User: A loop phenylalanine lies at the centre of this site on Halobacillus adenosylcobinamide-phosphate guanylyltransferase. How does my 76-residue minibinder meet it?

Target: MEFVTGGAYNGKGKWVEEEWIDRHQEYTWINVKTQEAVLPDTNQLVLENIEFISKETEEGWAWLEPFITWENQHPQRRLLLIGTDMTKGMVPLEKSDRIWRDRTGFLYQMVMEEAEHAYVVWFGIAEQLK

Starting binder: MTEAELRALFRNMLRENGIDLSDAEFDYVWKKYKKTLPEFDSLAEAAKVLKEQMKDPEQVRRIIEVAQKQFAEENQ

The predicted pose of the binder on its target:
Amino acid sequence: MEFVTGGAYNGKGKWVEEEWIDRHQEYTWINVKTQEAVLPDTNQLVLENIEFISKETEEGWAWLEPFITWENQHPQRRLLLIGTDMTKGMVPLEKSDRIWRDRTGFLYQMVMEEAEHAYVVWFGIAEQLK
Amino acid sequence: MTEAELRALFRNMLRENGIDLSDAEFDYVWKKYKKTLPEFDSLAEAAKVLKEQMKDPEQVRRIIEVAQKQFAEENQ
């Protein structure tokens, strides 16, 4: 599995679309914020806005496990996770937003540990972290 | 607003953060950055977004250094 993070509106999605996806093969792109995530019938899966998993549950890794298992079941399957970095800026005023930020931090630690490759994107420029 | 106005704003905001790129280096960064931007109705709206994106000066410097290395490697 691979992970892309960075600030909001810094070109994470654009970079993945242009640089990660094999345009010669079918792919599935799911925005977790607005869509129900399901296992795809394509070999490339992008899950965008994974920080929104943490908004609804503290068990964000468990939510991801079916997709991790899906990727591991076939060597041609590729999973990419996109999540916005929430650690920069002011501490949120609302308790629910602080819980969300903290849960997302824990989720990203698990995702970073499991990722084969990880990137941070700012200004449309990607830095490979691992 | 025009692409030229947005380009000049971005360059000026990098300079305000102590980052003064050569023309060639800036062109490289601009070509990548402009693809990420929505359409803006005004300079004030654009400046607000760019200021938010540049509020962490250490991160700005780090990613520009990455871009400078990528530019140098592509032009060897």

Model: Nothing here is measured in a lab: the structures are computed, and each effect is judged by how a prediction model rates the interface. That residue, target Phe123, is surrounded by binder Phe10, Tyr33, Met54, Val60 and Ile63, drawn from four helices. On the target, Trp122 and Ile125 extend the hydrophobic patch, the Tyr9 to Gly11 loop offers hydrogen bonds, and Glu18, Lys88 and Glu127 supply charges. Each step changes the parent, meaning the best binder so far.

User: Thr36 in helix 2 touches target Asn10 and Gly11, and Gln53 in helix 3 hydrogen-bonds to Tyr9's backbone. What does p.Thr36Asn + p.Gln53Glu do?

Model: Predicted affinity is higher, so this becomes the parent. Both new residues hydrogen-bond to target Asn10, and Glu53 rests against Trp122 and Phe123. Binder Phe40 and Leu50 also join the interface. Better anchoring of the target loop may explain the gain, though neither change is isolated.

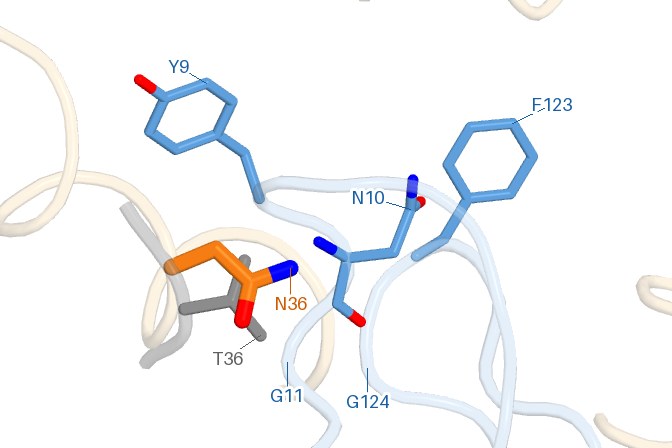
The p.Thr36Asn change, with the old side chain gray, the new one orange, and target residues including Asn10 and Gly11 blue. Only one of the repeated predictions is pictured each time, with dashes for its possible hydrogen bonds; the text follows the consensus of the predictions, so the two can differ.

User: And p.Lys32Tyr + p.Gln70Leu? Lys32 in helix 2 lies against target Ile125, while Gln70 in helix 4 hydrogen-bonds to Ala126's backbone.

Model: That gives much lower predicted affinity. Tyr32 still meets target Ile125, but Leu70 only grazes it. Leucine's side chain cannot hydrogen-bond, which plausibly contributes.

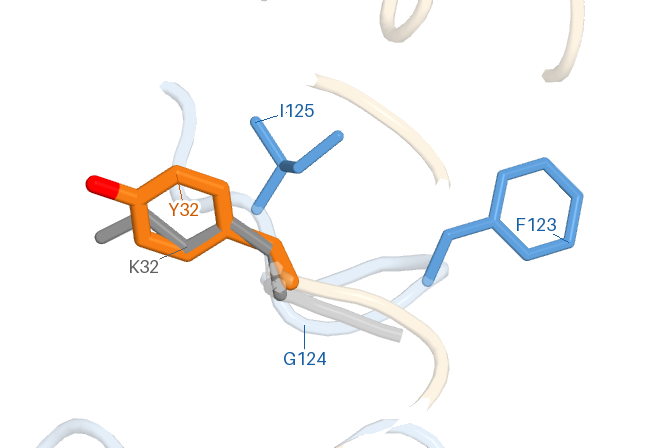
The p.Lys32Tyr change beside target Phe123, Gly124 and Ile125.

User: Next is p.Phe40Asp + p.Glu53Lys + p.Val60Ala. Loop residue Phe40 touches target Tyr9, Glu53 bonds to target Asn10, and Val60 in helix 4 meets target Phe123.

Model: Predicted affinity is far lower. Lys53 adds a bond to target Ala8's backbone and Ala60 touches Trp122, but Asp40 has no lasting partner, and binder Tyr33 loses its backbone bond to Phe123. Removing hydrophobic bulk probably loosens the fit.

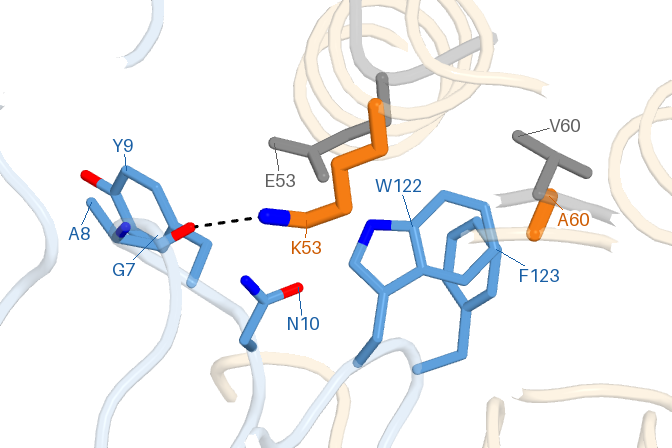
The p.Glu53Lys + p.Val60Ala changes near target Ala8, Asn10, Trp122 and Phe123.

User: What about p.Met54Ser + p.Gln59Phe + p.Ile63Val? Met54 in helix 3 brushes target Phe123. In helix 4, Gln59 bonds to target Lys88 and touches Trp122, while Ile63 spans Trp122, Phe123 and Ile125.

Model: The predicted affinity is lower. The new residues keep the same neighbours, but Phe59 cannot hydrogen-bond to target Lys88, and binder Val29 and Val60 lose their packing. Either loss could matter.

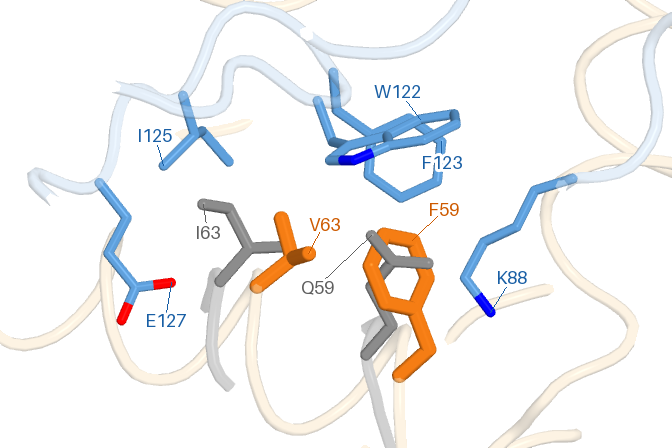
The p.Gln59Phe + p.Ile63Val changes with target Lys88, Trp122, Phe123 and Ile125.

User: With Lys32 on target Ile125 and Gln59 bonded to target Lys88, how does p.Lys32Asn + p.Gln59Arg fare?

Model: Predicted affinity is about the same, and the parent stays. Asn32 keeps the Ile125 contact. Arg59 puts positive charge beside target Lys88, which loses its salt bridge to binder Asp56. The contacts don't explain why this is tolerated.

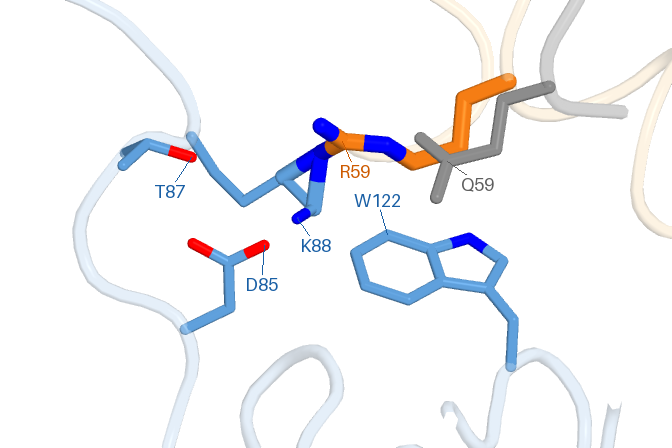
The p.Gln59Arg change near target Lys88 and Trp122.

User: Consider p.Met13Gln + p.Asn36Thr. Met13 in helix 1 has no regular partner, and Asn36 bonds to target Asn10's backbone.

Model: Higher predicted affinity makes this the new parent. Gln13 also lacks a partner, and the restored Thr36 touches target Asn10 without that bond. Binder Glu53 loses its Asn10 bond too, while binder Glu39 gains one to target Gly11's backbone. The benefit may be indirect, through how the helices settle.

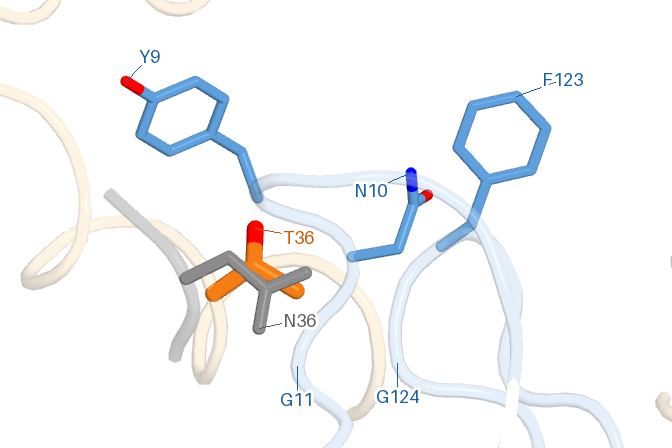
The p.Asn36Thr change beside target Tyr9, Asn10 and Gly11.

User: What follows from p.Lys35Asn + p.Glu39Thr + p.Gln59Trp? In helix 2, Lys35 forms a salt bridge with target Glu18, and Glu39 engages target Tyr9 and Gly11. Gln59 bonds to target Lys88.

Model: Predicted affinity comes out lower. Asn35 touches target Lys14, Thr39 skims Tyr9, and Trp59 lies on Val120 and Trp122. This packing apparently cannot replace the salt bridge and hydrogen bonds.

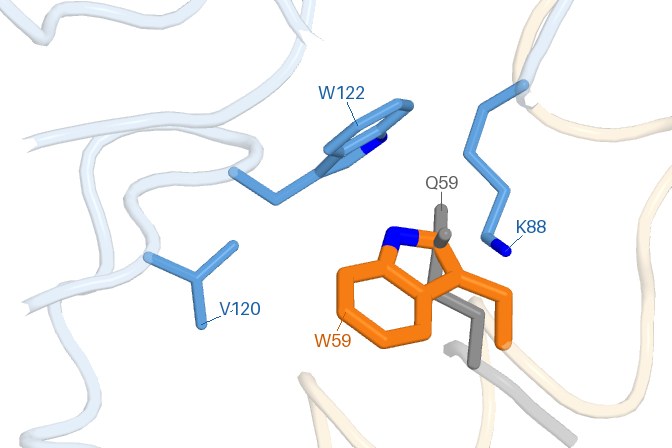
The p.Gln59Trp change with target Lys88, Val120 and Trp122.

User: And p.Thr2Ser + p.Glu39Asp? Thr2 sits in a loop without a stable contact, while Glu39 reaches target Tyr9 and Gly11.

Model: Here predicted affinity is much lower. Neither new residue holds a contact, and binder Phe40 and Leu50 lose theirs, despite some new packing elsewhere. Aspartate is one carbon shorter than glutamate and may not reach the target loop in this parent.

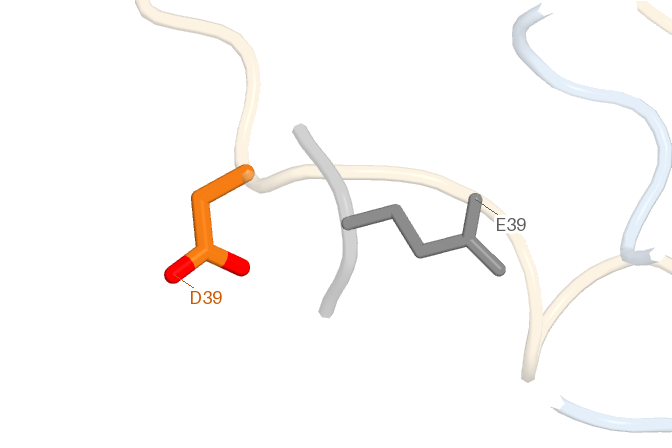
The p.Glu39Asp change, with the old binder laid onto the new pose and no target residue near enough to draw.

User: Tyr33 in helix 2 touches target Phe123 and bonds to it backbone to backbone. Val66 in helix 4 touches target Glu127. What of p.Tyr33Lys + p.Val66Thr?

Model: Predicted affinity is essentially unchanged, so neither change is kept. Both positions retain their contacts, and a bond between backbones presumably has little need of tyrosine's ring.

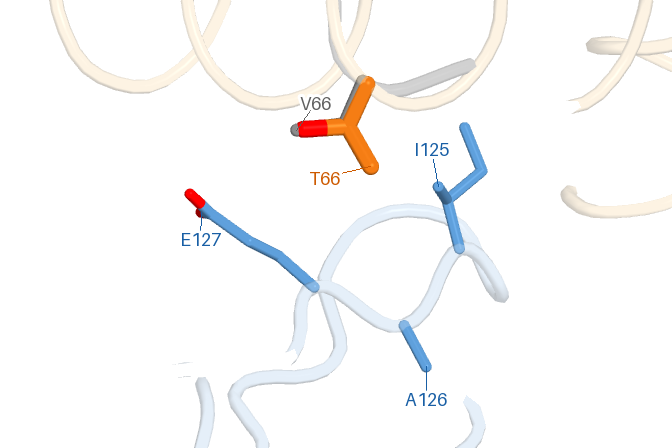
The p.Val66Thr change beside target Ile125, Ala126 and Glu127.

User: How about p.Lys35Tyr + p.Ile63Val + p.Ala67Ser? Lys35 pairs with target Glu18, Ile63 spans the hydrophobic patch, and Ala67 in helix 4 meets target Ile125.

Model: This design has lower predicted affinity. Tyr35 trades the salt bridge for contact with target Lys14 and Gly124, Val63 no longer reaches Phe123, and Ser67 stays on Ile125. Lost charge pairing and thinner hydrophobic cover are both plausible causes.

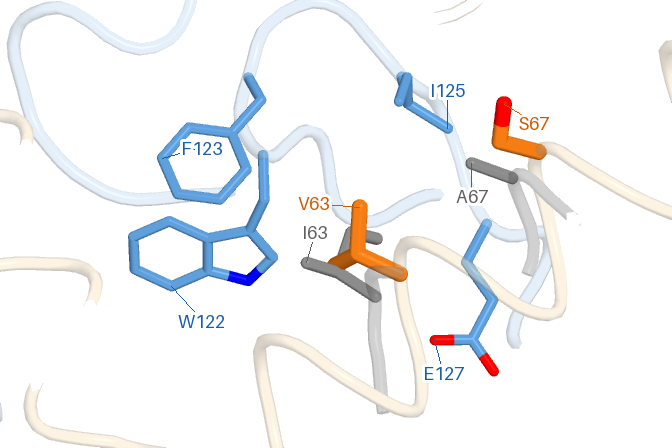
The p.Ile63Val + p.Ala67Ser changes with target Trp122, Phe123 and Ile125.

User: Take p.Phe40Val + p.Glu53His + p.Ile63Phe. Phe40 rests on target Tyr9. Glu53 hydrogen-bonds to target Trp122 and, like Ile63, touches both it and Phe123.

Model: Predicted affinity ends up far lower. Val40 keeps target Tyr9, His53 bonds to Ala8 and Asn10, and Phe63 gains Val120 and Glu127 but leaves Phe123. The new side chains may fit poorly despite their added contacts.

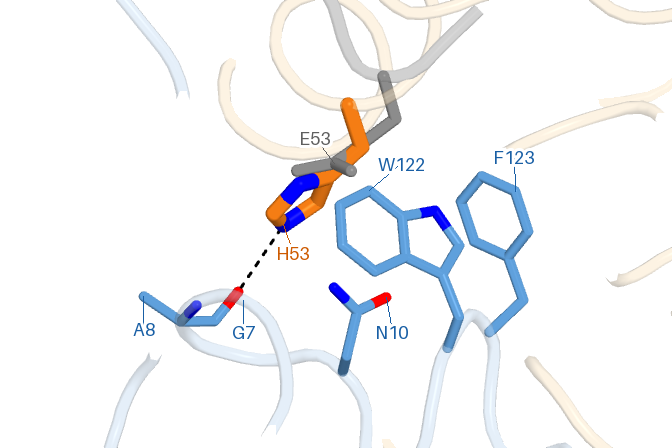
The p.Glu53His change among target Ala8, Asn10, Trp122 and Phe123.

User: What does p.Phe40Trp + p.Ala67Leu do, where the old residues touch target Tyr9 and Ile125 respectively?

Model: It leaves predicted affinity much lower. The binder cannot be placed reliably, so its contacts are unknown. Both side chains grow, making crowding a reasonable guess.

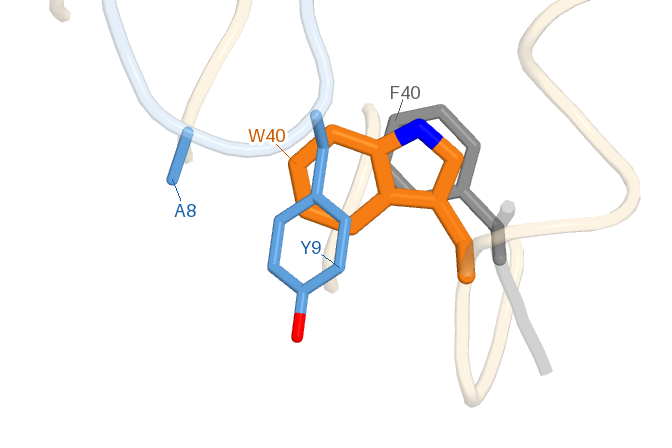
The p.Phe40Trp change near target Ala8 and Tyr9.

User: And p.Lys32Asn + p.Tyr33Lys, at the positions touching target Ile125 and Phe123?

Model: Predicted affinity holds level, and the parent stays. Asn32 touches target Gly124 and Ile125, while Lys33 keeps the packing and backbone bond with Phe123. Again, the ring seems dispensable.

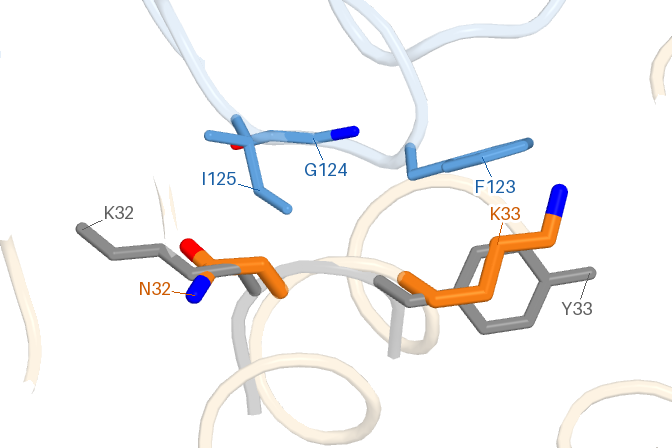
The p.Lys32Asn + p.Tyr33Lys changes beside target Phe123, Gly124 and Ile125.

User: What about p.Tyr33Lys + p.Lys35Tyr + p.Glu53Val? The old residues bond to target Phe123, Glu18 and Trp122, in that order.

Model: Predicted affinity is far lower, with no trustworthy arrangement to inspect. Since Lys33 is tolerated in other steps, suspicion falls on losing the polar partners of binder positions 35 and 53.

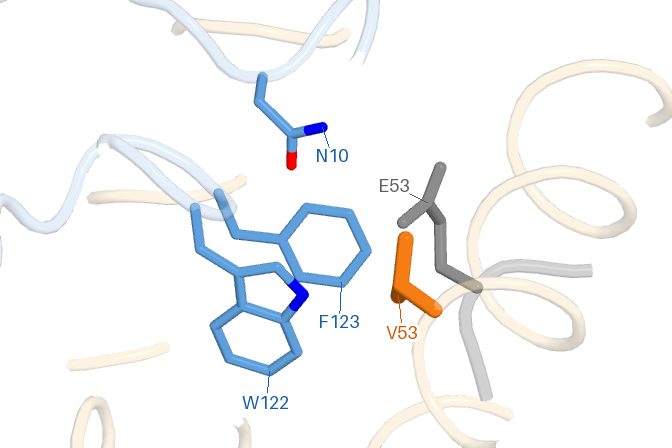
The p.Glu53Val change with target Asn10, Trp122 and Phe123.

User: Consider p.Phe40Met + p.Gln59Val + p.Arg62Phe. Phe40 meets target Tyr9, Gln59 bonds to target Lys88, and Arg62 in helix 4 forms a salt bridge with target Glu127.

Model: The result is much lower predicted affinity. Met40 stays on target Tyr9, and Val59 and Phe62 cover the hydrophobic patch. However, both polar links vanish, and binder Glu39 leaves the target loop. Those losses likely outweigh the added packing.

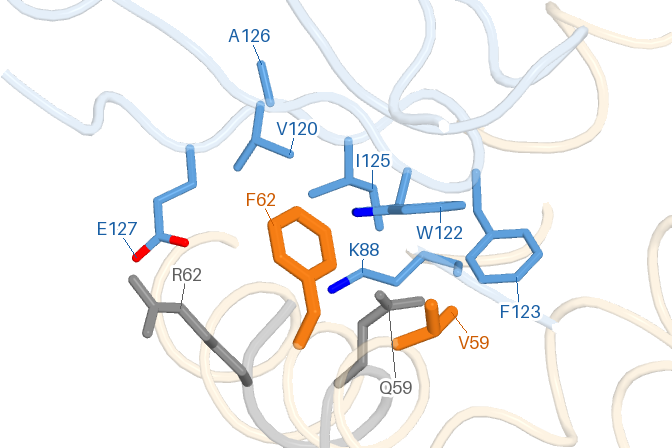
The p.Gln59Val + p.Arg62Phe changes near target Lys88, Trp122, Ile125 and Glu127.

User: How does p.Lys32Asn + p.Glu53Gln + p.Val66Thr fare? Lys32 touches target Ile125, Glu53 bonds to target Trp122, and Val66 meets target Glu127.

Model: Predicted affinity is higher, and all three changes carry forward. Asn32 and Thr66 keep their partners, while the restored Gln53 bonds to target Asn10 and Tyr9's backbone, still touching Trp122 and Phe123. Binder Val29, Val49 and Ile63 gain packing. An amide both donates and accepts hydrogen bonds, which may suit this loop, though that change is not isolated.

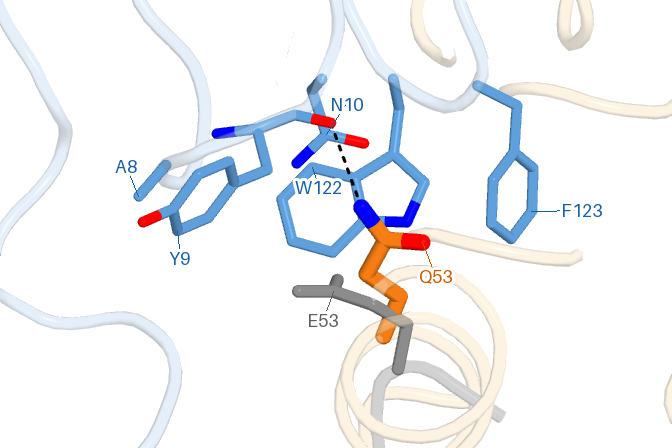
The p.Glu53Gln change among target Tyr9, Asn10, Trp122 and Phe123.

User: And p.Asn32Ala + p.Glu39Asp? Asn32 lies on target Ile125, and Glu39 engages target Tyr9 and Gly11.

Model: Predicted affinity hardly moves, so the parent stays. Ala32 keeps target Ile125, while Asp39 only brushes Tyr9 and lacks the Gly11 bond. Shortening this side chain is therefore not always costly, and the earlier drop may depend on that parent or the accompanying change.

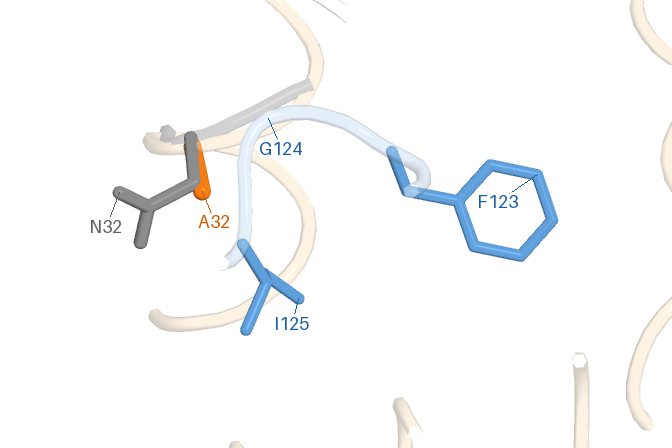
The p.Asn32Ala change beside target Phe123, Gly124 and Ile125.

User: What of p.Phe10Leu + p.Phe40Tyr + p.Asp56Leu? Binder Phe10 in helix 1 touches target Phe123, Phe40 meets target Tyr9, and loop residue Asp56 pairs with target Lys88.

Model: Predicted affinity is lower than the parent's. Tyr40 gains a bond to target Tyr9's backbone as binder Gln53 loses its own. Leu10 falls out of contact, and Leu56 touches Lys88 and Trp122 without a salt bridge. Less cover on Phe123 may contribute.

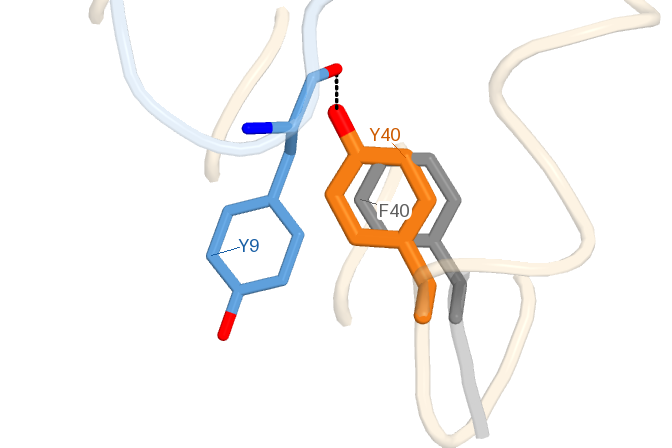
The p.Phe40Tyr change next to target Tyr9.

User: Which design is best overall?

Model: The best by prediction is: MTEAELRALFRNQLRENGIDLSDAEFDYVWKNYKKTLPEFDSLAEAAKVLKEQMKDPEQVRRIIETAQKQFAEENQ

Its modelled interface is confident, and its predicted affinity is far higher than the starting binder's. Positions 36 and 53 return to their original residues, leaving p.Met13Gln + p.Lys32Asn + p.Val66Thr. None of these gains a target partner, so their own contacts don't explain the improvement.

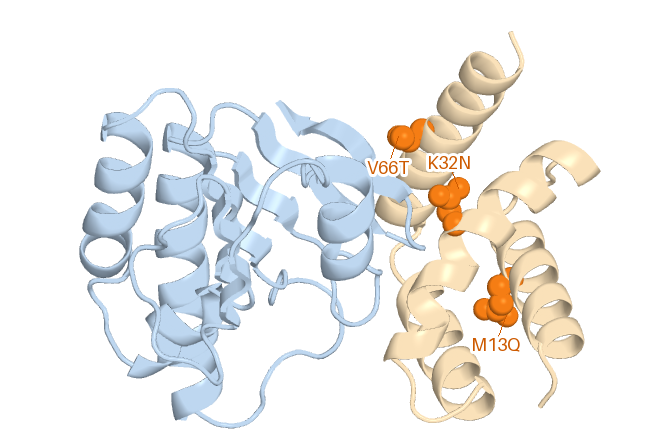
The whole final complex, with the target pale blue, the binder pale orange, and side chains that differ from the start as orange spheres.

User: What does this target want from a binder?

Model: The predictions favor hydrophobic cover over target Trp122, Phe123 and Ile125, from binder Phe10, Val29, Leu50, Met54, Val60, Ile63 and a small Ala67, plus a backbone bond from position 33. Against the target's Tyr9 loop, they favor binder Phe40 and Val49 for packing, Thr36 beside Asn10, and Gln53 and Glu39 for hydrogen bonds, though Glu39 is not always needed. Around the edge, binder Lys35, Arg62 and Asp56 complement target Glu18, Glu127 and Lys88, with the last pair apparently dispensable.

Binder position 32 tolerates lysine, asparagine or alanine, 33 tolerates lysine, and 66 accepts valine or threonine. Because changes come in groups, individual blame is uncertain. Still, the predictions disfavor designs that replace Phe40 or Ile63, put lysine, histidine or valine at 53, or trade the polar side chains at 35, 59, 62 or 70 for hydrophobic ones.